Target, an archaeal NUDIX domain-containing protein: MLHKYVMLQRIKVCKPMSLIAVVIVEEEGKYLLVEERSGFWALPGGKVKVGENLVEAARREVREETGYDVEVQGIVRIYQQVDHPAAPVVFAFRGKVKGRSGEGSLRTKWLTERDIDERAGYLETLQLVRISKKWRKIREHDNLRIYL

Starting design, a 93-residue minibinder: SSNATPEEKLEAKKAAQKFQYYLDAAIEEAKESNPELYELGLKLMKAFAKVVMTGKYTEEDIRLLEDFKNRTQDPELKEMLQELIEEAKQKLQ

Here is the predicted structure of the unmutated complex.
């Protein structure tokens, strides 16, 4: 009985962590967000797949969810969602629209910071947007060094 | 909402976010293995988003919370659901 309970707690602690890429895309004071099935709005992004790097995952998720093609410009923040049961590590990138190749799988809108404050389901979304406003592009080969 | 200190409001937001994370994880686990629980989880997530925006629970919200609590296997999520059910019953009154 006690051994079984200990094993369940260990399984929860030992769950594999996911890598997540999200992208903050800003145009003219508005940010690209997607509607999740819950009705909450979030930054486009998702799990990194086997065989792709973080930038590839970021571009793919934005294209799949929104239909936008984006240039990934650099890292805004790296953080762990410690309150999530899988405790994923999130790489938040700044991105810029390069084009649109179609519609994405999720309802998509360009929202102001005020709209995000009212509609986002996650505290991190608004914080990432605010941090991204102070983000400065650094020489590209220095970018990973500073944020990693 | 009206008389809470800034610290109390922040703690409430953190608790709501933790619940949303655990519910999201449970919905994802159920997606292929338990379609009824998956659909129930989606309904509950929508109901909870409404509660977050309005500050109000309905009797249907309480039924969704209880139904999900009885079906989930995650002991931490069960505990969060029990706390929300108790809160919801007080506020419904």
């Amino acid at each position: 009985m006690l051994h079984k309970y200990v094993m369940l707690q260990r399984i929860k602690v030992c769950k594999p962590m996911s890598l997540i890429a999200v992208v903050i895309v800003e145009e003219e004071g508005k940010y690209l967000l997607v509607e999740e099935r819950s009705g909450f709005w979030a930054l486009p992004g998702g799990k990194v797949k086997v065989g792709e790097n973080l930038v590839e995952a970021a571009r793919r998720e934005v294209r799949e969810e929104t239909g936008y093609d984006v240039e990934v410009q650099g890292i805004v923040r790296i953080y762990q969602q410690v309150d999530h049961p899988a405790a994923p590590v999130v790489f938040a990138f700044r991105g810029k629209v390069k084009g649109r190749s179609g519609e994405g799988s999720l309802r998509t809108k360009w929202l102001t910071e005020r709209d995000i404050d009212e509609r986002a389901g996650y505290l991190e979304t608004l914080q990432l947007v605010r941090i991204s406003k102070k983000w400065r592009k650094i020489r590209e080969h220095d970018n990973l060094r500073i944020y990693l | 909402s009206s008389n809470a200190t800034p610290e109390e409001k922040l703690e409430a937001k953190k608790a709501a976010q933790k619940f949303q994370y655990y519910l999201d994880a449970a919905i994802e686990e159920a997606k292929e293995s338990n379609p009824e629980l998956y659909e129930l989880g989606l309904k509950l997530m929508k109901a909870f988003a409404k509660v977050v925006m309005t500050g109000k629970y309905t009797e249907e919200d309480i039924r969704l919370l209880e139904d999900f609590k009885n079906r989930t296997q995650d002991p931490e999520l069960k505990e969060m659901l029990q706390e929300l059910i108790e809160e919801a019953k007080q506020k419904l009154q």

The site spanned three stretches of the target: Arg37 to Phe40, running from a loop into a strand; the loop from Gln81 to Pro85; and Asp117 to Glu124, part loop and part helix. The binder faced it mainly with helices 1 and 2. All structures and binding outcomes here were computed, and none was checked by experiment.

## Step 1: tyrosine 22 to histidine

Tyr22, on binder helix 1, rested against the target's Pro85. The predicted binding outlook for histidine was negative, so the starting sequence remained the working design. The variant had no reliable pose. Proline stacks well on aromatic rings, and the smaller, more polar histidine may have made a poorer partner.

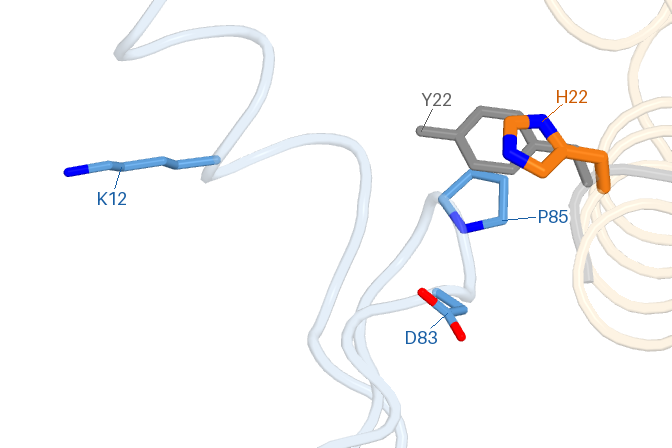
Tyrosine 22 (gray) to histidine (orange), with target Lys12, Asp83 and Pro85 (blue). Throughout, dashed lines are the polar contacts of just the one model drawn; the text goes by what most predictions agree on, which may be fewer bonds.

## Step 2: lysine 46 to methionine

Lys46, on binder helix 2, touched the target's Ser38. With methionine, the binder was predicted to bind less readily, and the change was dropped. No dependable placement emerged. A charged side chain perhaps suited this polar loop better, though the contact alone did not explain the result.

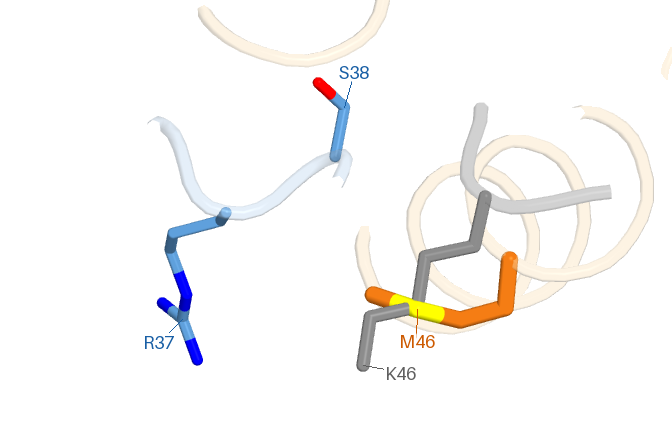
Lysine 46 to methionine, overlaid on the earlier pose, with target Arg37 and Ser38.

## Step 3: glutamine 20 to valine

Gln20, on helix 1, lay against the target's Phe40. The computed verdict on valine was greatly improved binding, and this became the working design.

Val20 kept Phe40 and added target Ser38 and Tyr122. Binder Leu10 and Lys14 now met target Leu123, and binder Gln17 met Tyr122, while Lys46 and Ala49 lost their packing on Ser38 and Phe40, respectively. A compact hydrophobic residue probably fitted the aromatic patch better than a long amide, letting helix 1 settle closer.

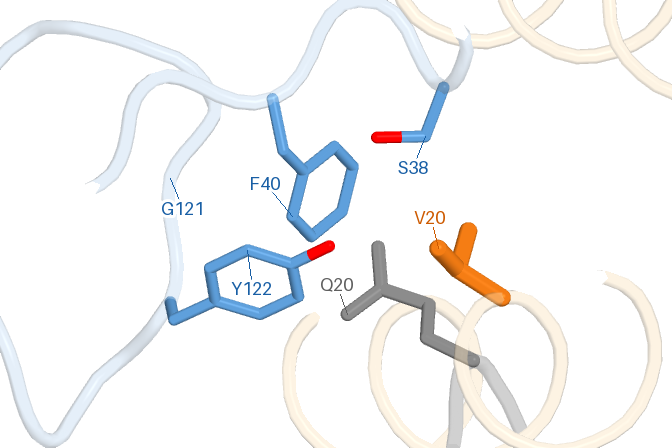
Glutamine 20 to valine, with target Ser38, Phe40, Gly121 and Tyr122.

## Step 4: glutamine 17 to phenylalanine

Gln17, on helix 1, packed against target Tyr122 and hydrogen-bonded to Glu124 and the backbone of Leu123. Introduced into this binder, phenylalanine was a large predicted setback and was not kept. The complex could not be modelled with confidence. The ring could not make those hydrogen bonds, and in this sequence apparently nothing compensated.

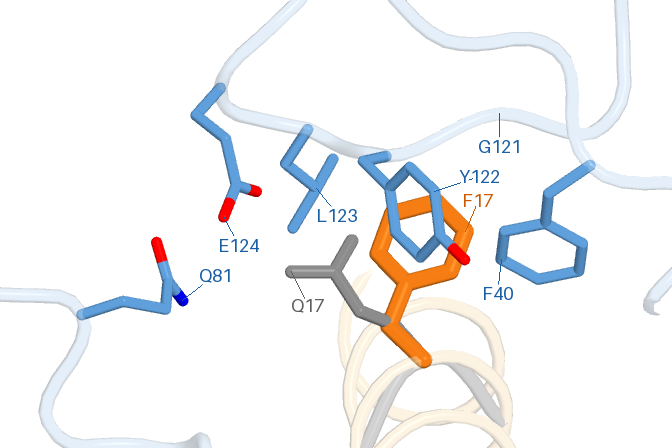
Glutamine 17 to phenylalanine, overlaid on the earlier pose, with target Phe40, Tyr122, Leu123 and Glu124.

## Step 5: aspartate 24 to asparagine

In the working design, Asp24 on helix 1 held target Arg37 through a salt bridge and a backbone hydrogen bond. By the model's reckoning, the asparagine variant was a much weaker binder, so aspartate stayed. Its pose was uncertain. Asparagine has nearly the same shape but no charge, which suggested that the salt bridge mattered.

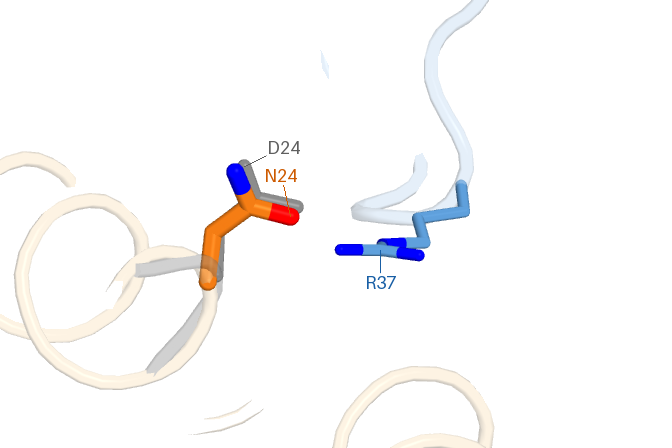
Aspartate 24 to asparagine, overlaid on the earlier pose, with target Arg37.

## Step 6: tyrosine 21 to tryptophan

Tyr21, on helix 1, sat among target Gln81, Asp83, His84 and Tyr122 and hydrogen-bonded to Glu124. With tryptophan in place, the binder appeared to match the working design in predicted binding, and tyrosine was retained. Trp21 kept the same neighbors but merely packed against Glu124. Its larger surface may have offset the lost hydrogen bond.

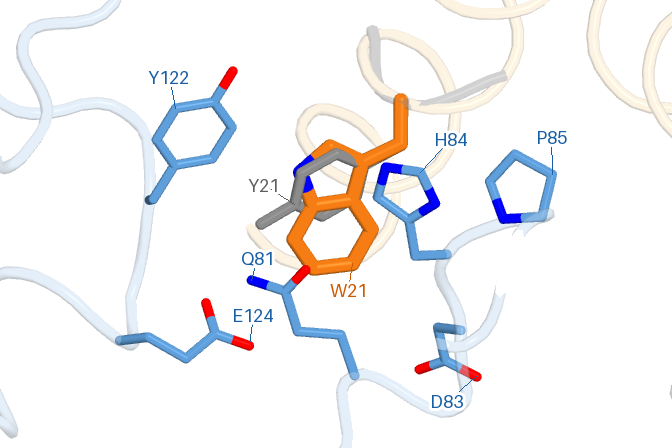
Tyrosine 21 to tryptophan, with target Gln81, Asp83, His84, Tyr122 and Glu124.

## Step 7: glutamine 17 to methionine

Binder Gln17 still touched target Tyr122 and bonded to Leu123 and Glu124. For methionine, the computed outlook was strongly negative, and the working design stood. No trustworthy pose was found. Methionine is about as long as glutamine, so the missing amide seemed a likelier cause than size.

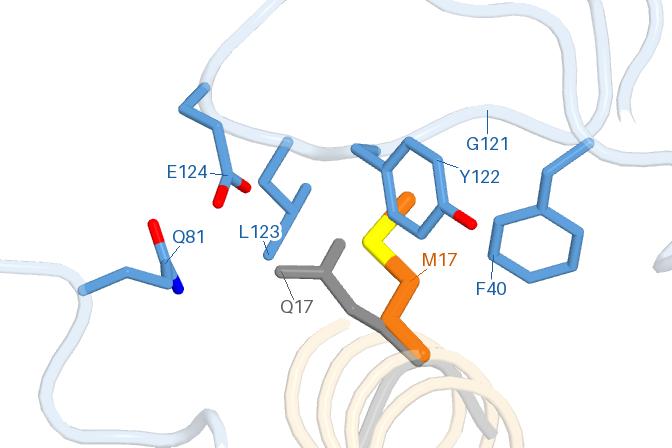
Glutamine 17 to methionine, overlaid on the earlier pose, with target Tyr122, Leu123 and Glu124.

## Step 8: tyrosine 22 to isoleucine

This change replaced the binder ring lying on target Pro85 with a branched aliphatic group. The variant was expected to bind far less readily and was discarded. It had no convincing placement. Together with histidine, this suggested that neither hydrophobicity alone nor a small ring could replace tyrosine's broad face.

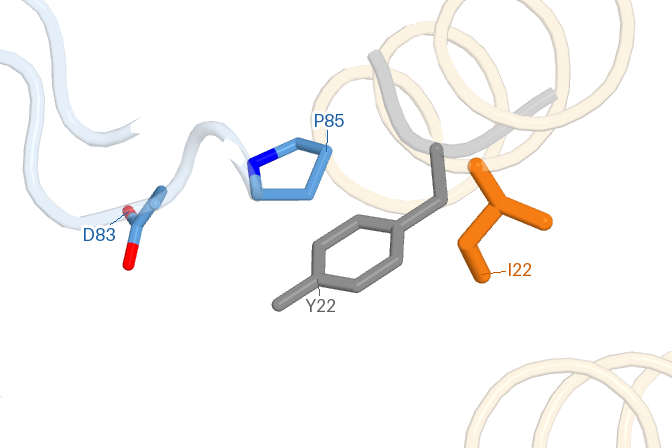
Tyrosine 22 to isoleucine, overlaid on the earlier pose, with target Asp83 and Pro85.

## Step 9: glutamine 17 to tryptophan

Here a bulky indole replaced the binder amide that met target Tyr122, Leu123 and Glu124. The modelled verdict was much worse binding, and Gln17 stayed. The pose was again unreliable. As with phenylalanine and methionine, added nonpolar surface seemingly did not repay the loss of glutamine's hydrogen bonds in this background.

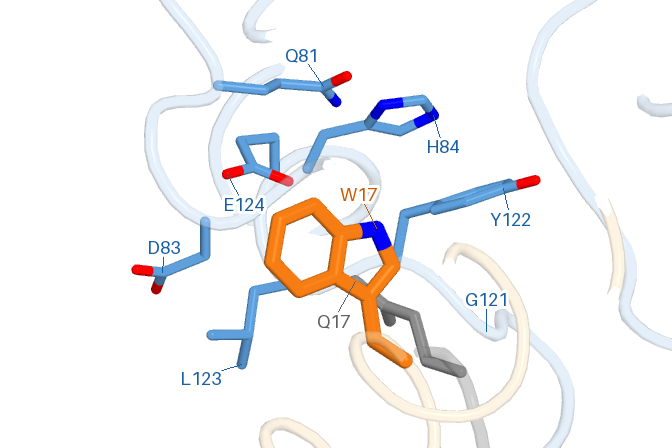
Glutamine 17 to tryptophan, with target Gln81, Tyr122, Leu123 and Glu124.

## Step 10: leucine 10 to asparagine

Leu10, early in helix 1, leaned on the target's Leu123. Asparagine was a major setback for predicted binding and was rejected. The model could not place the variant confidently. Asparagine is a poor partner for leucine and a poor helix former, and either could have contributed.

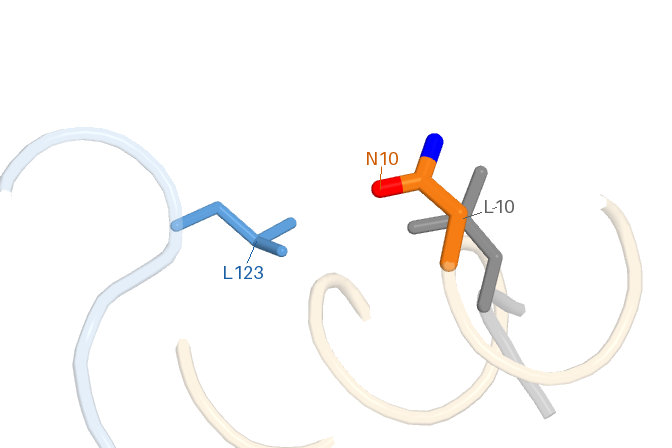
Leucine 10 to asparagine, overlaid on the earlier pose, with target Leu123.

## Step 11: alanine 49 to histidine

Ala49, on helix 2, only grazed target Ser38 and Gly39. The model rated the histidine variant a stronger binder, and it became the working design, carrying Val20 with it.

His49 hydrogen-bonded to the backbone of Gly39 and packed against Gly39 and Phe40. Binder Lys14, Val20 and Met45 lost touch with target Leu123, Ser38 and Arg37, respectively. Glycine leaves its backbone accessible, and histidine probably helped by reaching it with a polar ring that could also lie against Phe40.

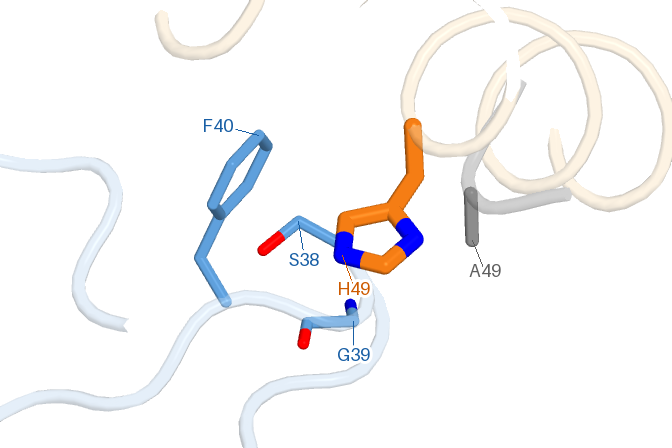
Alanine 49 to histidine, with target Ser38, Gly39 and Phe40.

## Step 12: histidine 49 to isoleucine

Binder His49 now bonded to target Gly39 and touched Phe40. With isoleucine in its place, predicted binding fell far short of the working design, so histidine stayed.

Ile49 touched only Phe40, and the pose shifted. Binder Tyr21 lost target Asp83, and binder Val52 lost Phe40. The backbone hydrogen bond had probably helped position the binder, which nonpolar bulk alone could not do.

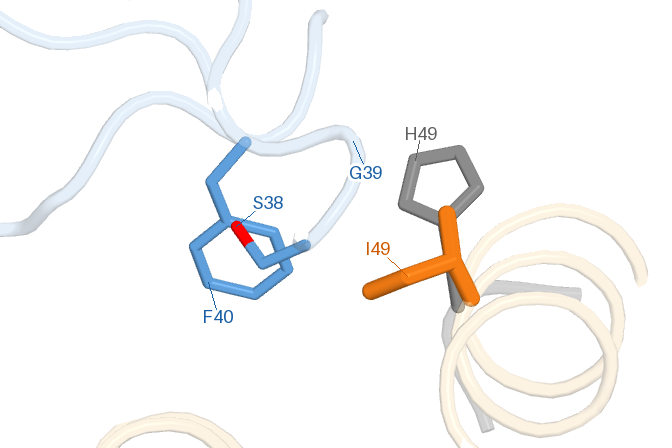
Histidine 49 to isoleucine, with target Ser38, Gly39 and Phe40.

## Step 13: glutamine 17 to phenylalanine

The change from step 4 was now made with His49 present. Binder Gln17 still met target Tyr122 and hydrogen-bonded to Leu123 and Glu124. This time the predicted outlook was positive, and Phe17 joined the working design.

The ring packed against target Phe40, Tyr122 and Leu123. Binder Lys13 gained a salt bridge to target Asp117, and binder Met53 reached target Arg119. His49 was the only sequence difference from step 4. Its hold on Gly39 may have made glutamine's hydrogen bonds dispensable, letting the ring exploit the hydrophobic patch.

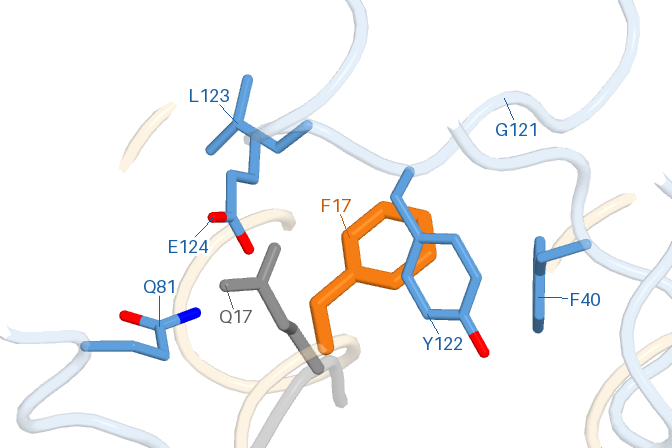
Glutamine 17 to phenylalanine, with target Phe40, Tyr122, Leu123 and Glu124.

## Step 14: tyrosine 22 to asparagine

Binder Tyr22 still lay on target Pro85. With asparagine, the binder was computed to bind much less readily, and the change was set aside. Asn22 did touch Pro85, but the pose moved. As with histidine and isoleucine, a smaller side chain probably could not give the proline the same support.

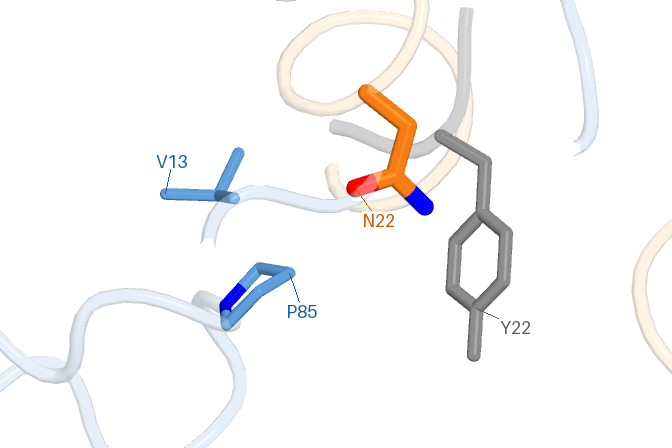
Tyrosine 22 to asparagine, with the old binder overlaid on the new pose beside target Val13 and Pro85.

## Step 15: lysine 18 to isoleucine

Lys18, on helix 1, packed against target Asp83. The predicted verdict on isoleucine was sharply worsened binding, so lysine stayed.

Ile18 touched target Val6 as well as Asp83, and the binder shifted. Binder Phe17 gained target Gly121, but both Phe17 and Val20 lost Tyr122, and Tyr21 lost its hydrogen bond to target Gln81. Lysine probably suited the acidic neighbor better, and the new contacts apparently came at the expense of the central packing.

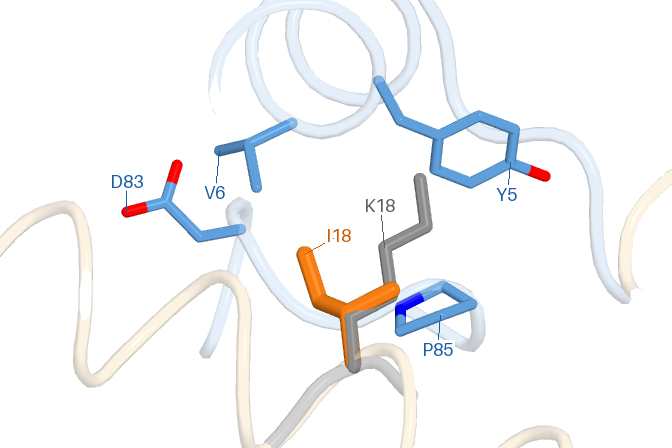
Lysine 18 to isoleucine, with the old binder overlaid on the new pose beside target Tyr5, Val6, Asp83 and Pro85.

## The overall best design

The best design came from step 13 and combined glutamine 20 to valine, alanine 49 to histidine and glutamine 17 to phenylalanine. It had a confidently modelled interface and was predicted to bind far better than the start.

Final sequence: SSNATPEEKLEAKKAAFKFVYYLDAAIEEAKESNPELYELGLKLMKAFHKVVMTGKYTEEDIRLLEDFKNRTQDPELKEMLQELIEEAKQKLQ

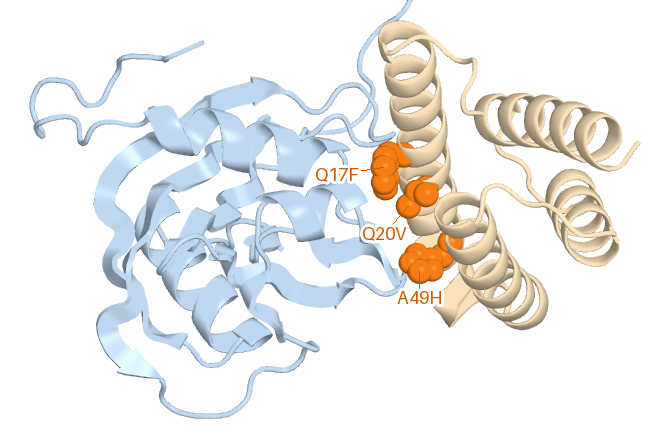
The final complex, with the target pale blue, the binder pale orange and the changed side chains as orange spheres.

## What the target wanted

The predictions favored hydrophobic cover for target Phe40, Tyr122 and Leu123, supplied by a compact valine at binder position 20, leucine at 10 and phenylalanine at 17. That phenylalanine helped only once histidine at 49 bonded to the target's Gly39 backbone. Before then, glutamine beat every replacement tried at 17.

Around this patch, they favored a large aromatic at binder position 21 against the target's Gln81 to His84 stretch, tyrosine at 22 on Pro85, a negative charge at 24 for Arg37, and lysine at 18 beside Asp83. They argued against shrinking Tyr22, neutralizing Asp24, making position 10 polar, or putting aliphatic side chains in place of Lys18, Lys46 or His49.